Interviewer: The target is a DUF4365 domain-containing protein from Kibdelosporangium philippinense.

Target sequence: MKKQRYRGEGVVSPVGEAELNHQGRYGESYFHALATAAGAVATARKGGDDIEGTDFYVSLPREVRGVRYPKIEVQVKTASAPHLSADGSVWKFRGLDEVQFNDLAGEYQLPHFLVMIAVPSDHGDYACVTDKALELRHVGYWLSLATHQRIVDPSRKRKVTVDIPVDNRLTVESLLSMFDLDSGDVSMPAAQLHSGGTL

Starting binder: SIDFVKEFMSRDIKTPEDFDELLEDLKEFLEEVEENGEKLDNTDDEFDAFFIFLDDHVEDFDLDDDIEREVDRLVDRIMSLR

Modelled complex:
Amino acid sequence: MKKQRYRGEGVVSPVGEAELNHQGRYGESYFHALATAAGAVATARKGGDDIEGTDFYVSLPREVRGVRYPKIEVQVKTASAPHLSADGSVWKFRGLDEVQFNDLAGEYQLPHFLVMIAVPSDHGDYACVTDKALELRHVGYWLSLATHQRIVDPSRKRKVTVDIPVDNRLTVESLLSMFDLDSGDVSMPAAQLHSGGTL
Amino acid sequence: SIDFVKEFMSRDIKTPEDFDELLEDLKEFLEEVEENGEKLDNTDDEFDAFFIFLDDHVEDFDLDDDIEREVDRLVDRIMSLR
Repeated sequence: MKKQRYRGEGVVSPVGEAELNHQGRYGESYFHALATAAGAVATARKGGDDIEGTDFYVSLPREVRGVRYPKIEVQVKTASAPHLSADGSVWKFRGLDEVQFNDLAGEYQLPHFLVMIAVPSDHGDYACVTDKALELRHVGYWLSLATHQRIVDPSRKRKVTVDIPVDNRLTVESLLSMFDLDSGDVSMPAAQLHSGGTL
Repeated sequence: SIDFVKEFMSRDIKTPEDFDELLEDLKEFLEEVEENGEKLDNTDDEFDAFFIFLDDHVEDFDLDDDIEREVDRLVDRIMSLR
């Protein structure tokens, strides 16, 4: 009658879920540290209103192109074994369900970005303290979905594969560029130490 | 090589039991590929279409979270064999 071999054999491991929660929290801390290093203020989005579900509200406490305190919204995801496309030009990231994809897709008053942090599979390797630095491993990548169309009747049970260019490395400089900053086009006077002049 | 995407996507999946059989056959296929040290040579578009196909059946049959996660694990396993 109800003999479902796959269902009885496909048991979800409770340990795997706890480690995924740890991985996600690490990725958010990684992003927060990088945003702080860039001079931005990343505020975790909390509260009972989850209609637009990005993880961070990120602001720059300065003026850019006549706009004071420009802001963006960022969704942070992690991948412990991200997969390249056949030609190696993009990461084939499948960590968004259709609802999450729609929360990033299309144009918004505040720009929305996806950040994928590639992390070690072993959480014991996340951080290393040396004589000179705290190393947080490994590399983040960013993607704008502003040009993507939203999916009709989105489902939390369906995933969307997005192509994240390998060249879209998350750095201090690329994070600042998310606020539509051009190299050398900065209205901030004394703090113009950003990527535009010294890369 | 045999185009497993076309073979599995051509199946007549009408019930959750049909889908369970597909997933079991897929696991057996992947086990064979891994044991032989082989790679899957499908295109990115073929893989994407296959993953959509799997997800559509999870949605259509309203399958539980356990099966959804098993599909996600199978997708990761496929991607590691590229």

Designer: Every structure and outcome here is a computed prediction, with no lab measurement behind it.

Interviewer: What does the first swap, R82D, do?

Designer: It gives a predicted loss. The binder's terminal arginine hydrogen-bonds to the backbone of target L84, whereas aspartate bonds to target H83. The binder shifts, and its D44 loses a hydrogen bond to the target's A86 backbone.

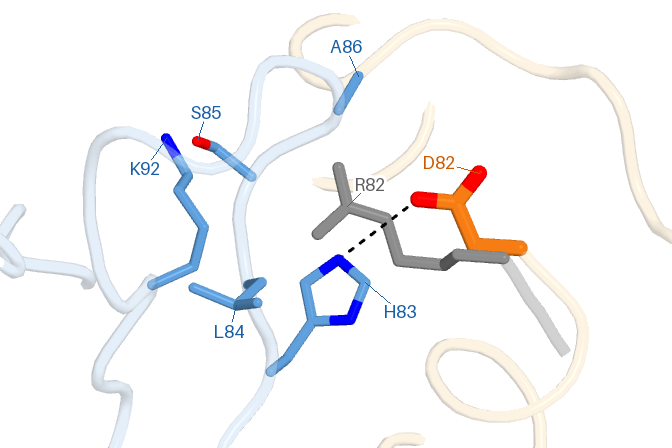
R82D near target H83, L84, S85, A86 and K92, with the old side chain gray, the new orange and target residues blue. Dashes in these pictures mark polar contacts in a single prediction; a bond that most other predictions lack is treated as absent in the text.

Interviewer: And V71A, in helix 4?

Designer: It underperforms in silico, and the binder can no longer be placed reliably. V71 has no lasting target contact, so the interface doesn't explain this; valine may support the binder's own fold.

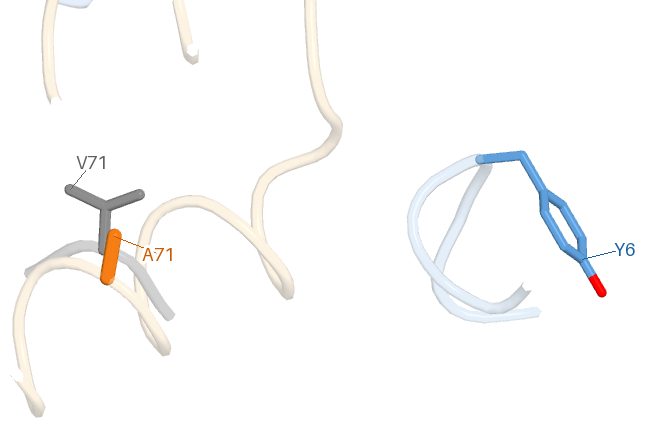
V71A, with target Y6.

Interviewer: What about M79W, further along that helix?

Designer: That is a predicted gain, and becomes the incumbent, the design we build on. Like methionine, tryptophan lies against target H83 and K92, but its broad ring probably covers them better. Binder D76 also gains a hydrogen bond to target H83, and binder R82 meets target A86.

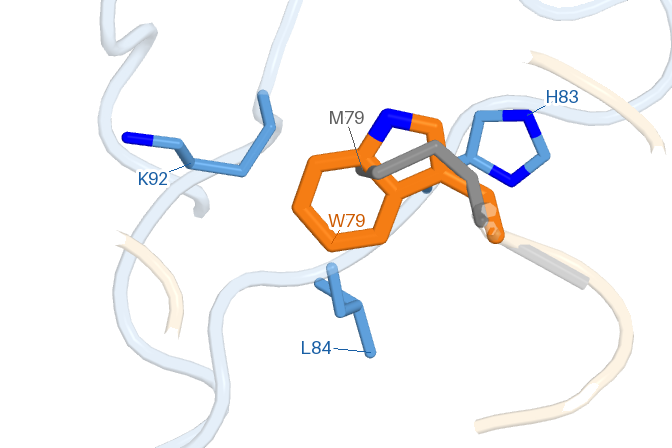
M79W beside target H83, L84 and K92.

Interviewer: How does D20E fare?

Designer: The prediction hardly changes, so the incumbent stays. Neither acid at this helix 2 position engages the target, though binder F51 and R82 lose some contacts.

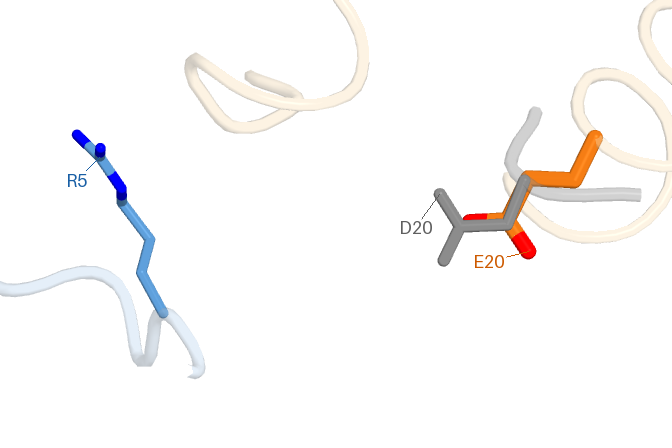
D20E, with target R5.

Interviewer: What comes of E70M+D76S, both in helix 4?

Designer: The pair is disfavored by the calculation. Methionine finds a new contact with target Y6, but serine only grazes target H83, where aspartate made a hydrogen bond. That lost bond may be the cost, though neither swap is tested alone.

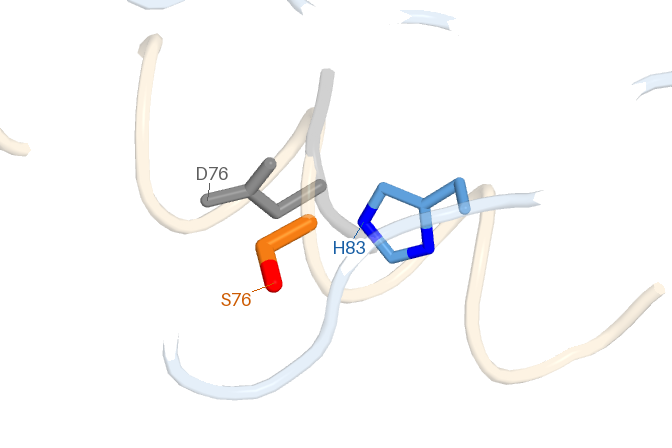
D76S beside target H83.

Interviewer: And D44M, in helix 3?

Designer: It brings a large predicted loss. Aspartate rests against target S85 and hydrogen-bonds to the target's A86 backbone. Methionine is poorly suited to such a bond, which may be why no dependable binding arrangement emerges.

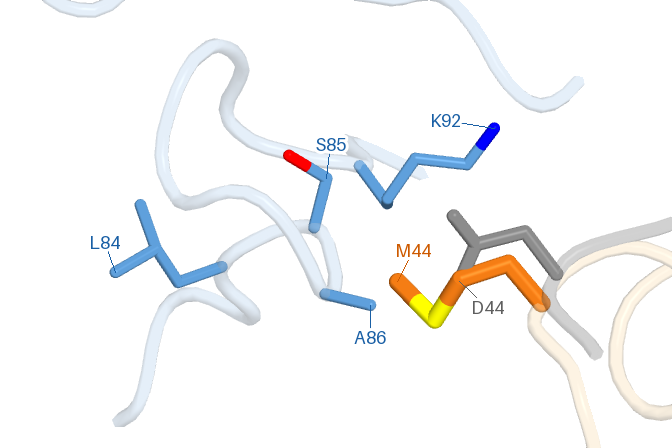
D44M near target L84, S85, A86 and K92.

Interviewer: What happens with D56E+S80P?

Designer: Together they are predicted to destabilize the complex. Either acid at binder position 56 only brushes target R158, while proline loses serine's faint contact with target H83. Proline may disturb helix 4, but this round can't separate the swaps.

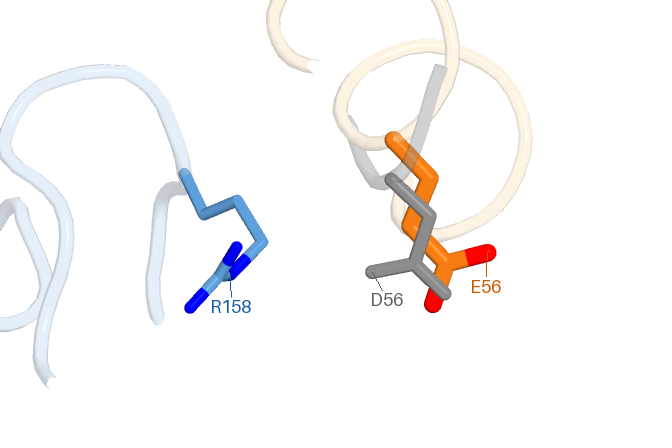
D56E beside target R158.

Interviewer: Does reversing a charge with D20K matter?

Designer: It comes out about level in silico. Lysine, like aspartate, has no steady partner on the target. The binder shifts and its R82 lets go of target L84 and S85; the incumbent stays.

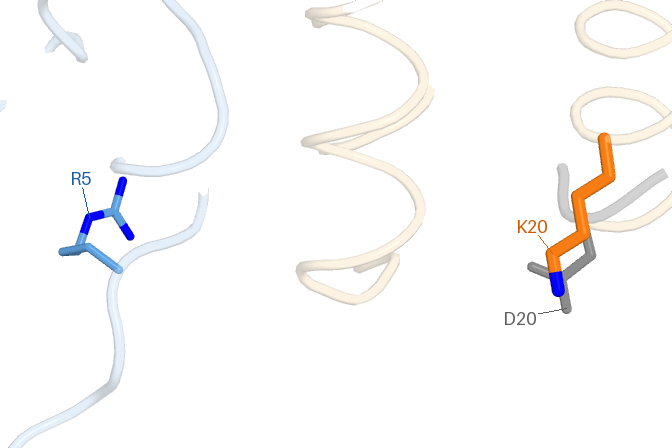
D20K, with target R5.

Interviewer: How about E59V+V75A?

Designer: The calculation favors the pair, and both carry forward. In helix 3, valine gives up glutamate's hydrogen bond to target S155, keeps contact with target R158 and adds target K157, plausibly suiting their long hydrocarbon stems. In helix 4, alanine still touches target R94. The binder repositions, its D56 forms a salt bridge with target R158, and its R82 leaves target L84 and S85. Neither swap can claim the credit alone.

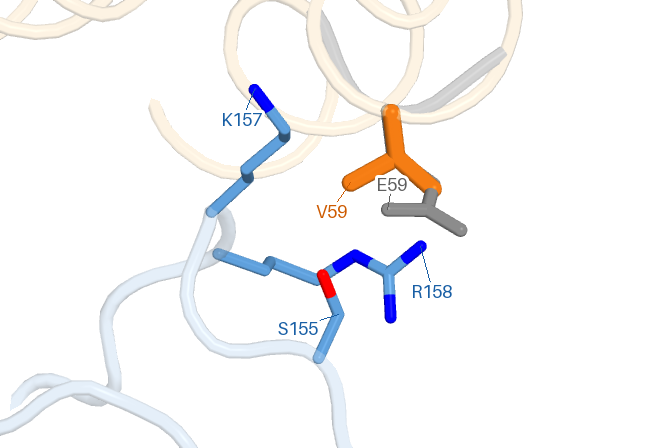
E59V near target S155, K157 and R158, with the old binder overlaid on the new pose.

Interviewer: What does D48E do in helix 3?

Designer: It makes no real predicted difference and isn't kept. Both acids form a salt bridge with target K92 and touch target T161, though the longer glutamate also approaches the like charge of target D163.

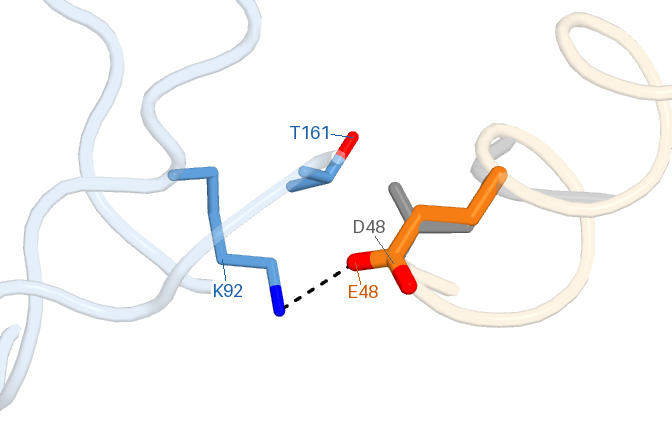
D48E beside target K92 and T161.

Interviewer: And D20E on this incumbent?

Designer: Again the calculation is indifferent. The binder's placement changes, but neither side chain holds on to the target, and aspartate stays.

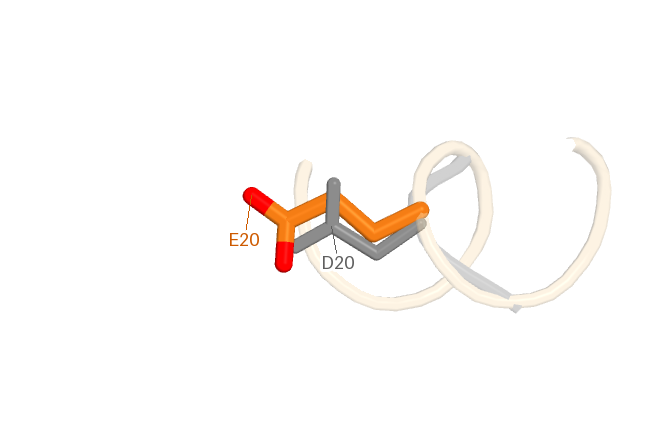
D20E, with the old binder overlaid on the new pose.

Interviewer: What about E32R?

Designer: It roughly ties in silico and is set aside. The binder moves, yet this helix 2 position makes no persistent target contact with either charge.

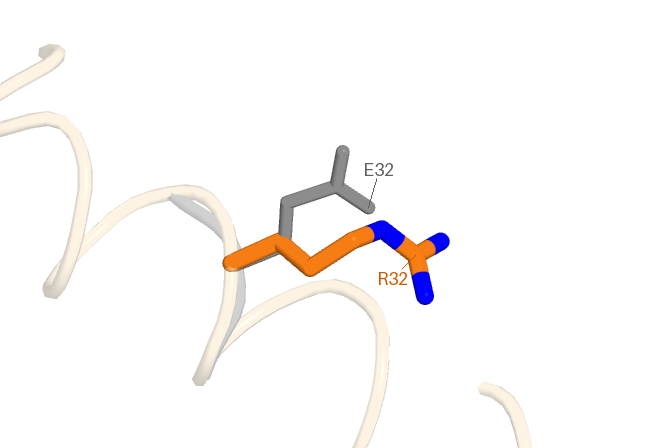
E32R, with the old binder superimposed on the new pose.

Interviewer: How does the round with E68I go?

Designer: It outperforms the incumbent in silico and replaces it. This helix 4 glutamate only skims target R156, K157 and K159, whereas isoleucine settles against K157. A nonpolar contact with the lysine's stem seems worth more than a loosely placed opposite charge. The binder also shifts, and its D48 loses touch with target T161.

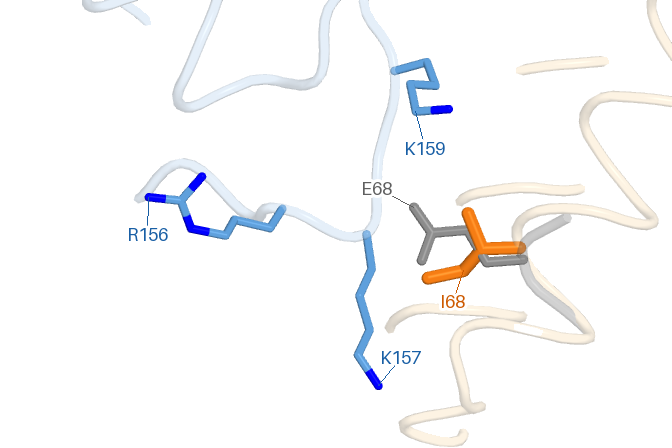
E68I near target R156, K157 and K159.

Interviewer: What does D48E do in this setting?

Designer: The prediction is essentially unchanged, so aspartate remains. Glutamate keeps the salt bridge to target K92 and regains target T161, perhaps offset by repulsion from target D163.

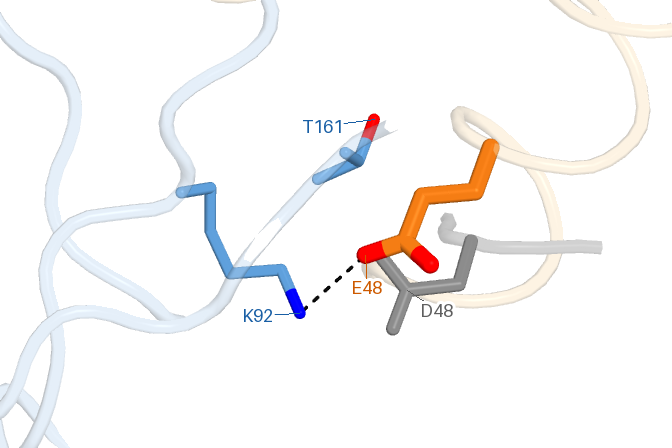
D48E, with target K92 and T161.

Interviewer: And D44E+V58E, both in helix 3?

Designer: They are strongly disfavored by the calculation. E44 preserves aspartate's contacts with target S85 and A86, including the backbone hydrogen bond. But E58 scarcely reaches target K157, where valine sat against it, and binder V59 loses that lysine too. This suggests damage to the nonpolar patch, although D44E may contribute.

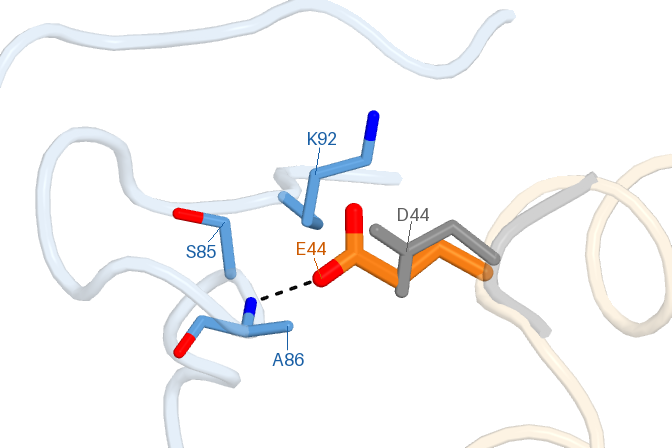
D44E near target S85, A86 and K92, with the old binder overlaid on the new pose.

Interviewer: What follows from D56W?

Designer: A large predicted loss. The salt bridge from helix 3 to target R158 gives way to a glancing contact, and the binder shifts. Tryptophan's bulk apparently can't substitute for the charge pairing.

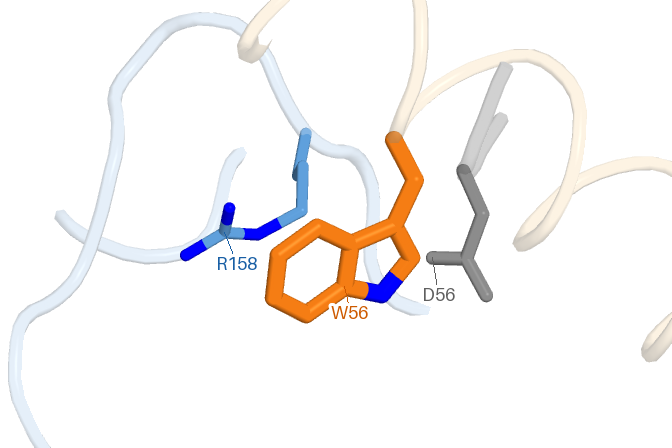
D56W beside target R158.

Interviewer: How about E21K?

Designer: It is neutral in the calculation and isn't adopted. Neither glutamate nor lysine at this helix 2 site keeps contact with the target.

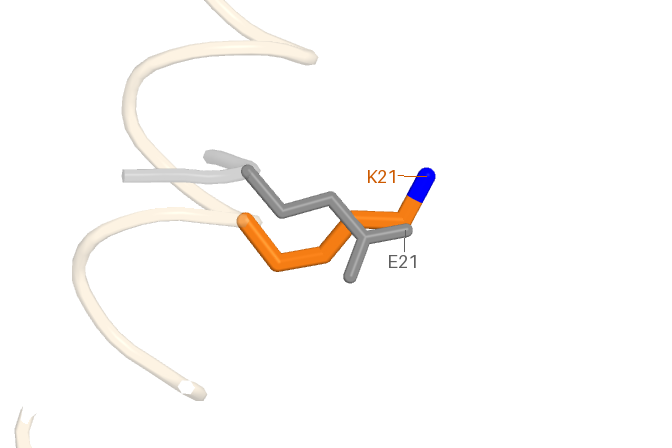
A close-up of E21K on the binder.

Interviewer: And D56S+D76W?

Designer: That combination is predicted to destabilize the complex severely. Serine forfeits the salt bridge to target R158. Tryptophan trades the hydrogen bond with target H83 for one to the target's S80 backbone, lying against target A81 and H83 as the binder moves. The missing bridge is a plausible cause, given D56W, but either swap could contribute.

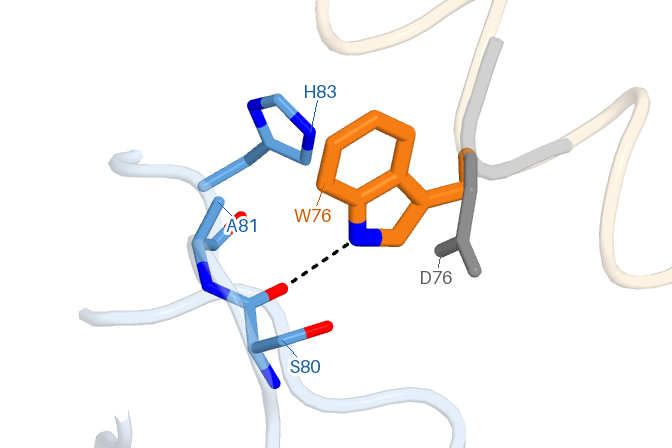
D76W near target S80, A81 and H83.

Interviewer: Which design comes out best overall?

Designer: The one carrying E59V+E68I+V75A+M79W. It far outperforms the start in silico, and its interface is confidently predicted.

Its sequence is: SIDFVKEFMSRDIKTPEDFDELLEDLKEFLEEVEENGEKLDNTDDEFDAFFIFLDDHVVDFDLDDDIIREVDRLADRIWSLR

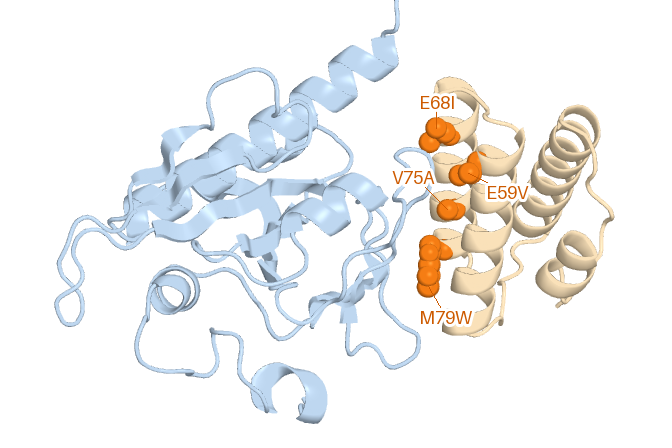
The whole final complex, with the target pale blue, the binder pale orange and side chains that differ from the start as orange spheres.

Interviewer: So what does this target want from a binder?

Designer: The predictions favor well-placed acids on helices 3 and 4 facing its basic residues. Binder D48 pairs with target K92, D55 with target R94, D56 with target R158, and D72 with target R94 and K159. Glutamate serves about equally at 48. Binder D44 and D76 add hydrogen bonds, to the target's A86 backbone and H83 respectively.

They also favor nonpolar side chains against those long basic residues. Binder V58, V59 and I68 gather around target K157, which the binder's loop holds through backbone hydrogen bonds from D62 and L63 and a D62 salt bridge. Binder F51 and A75 meet target R94, and a large aromatic at 79 covers target H83 and K92.

The calculations argue against removing the acid at binder position 44 or 56, shrinking V71 or making R82 acidic. Less certainly, since these come in pairs, they discourage a charge at 58, proline at 80 and replacing D76. The swaps at 20, 21 and 32 in helix 2 offer no predicted benefit.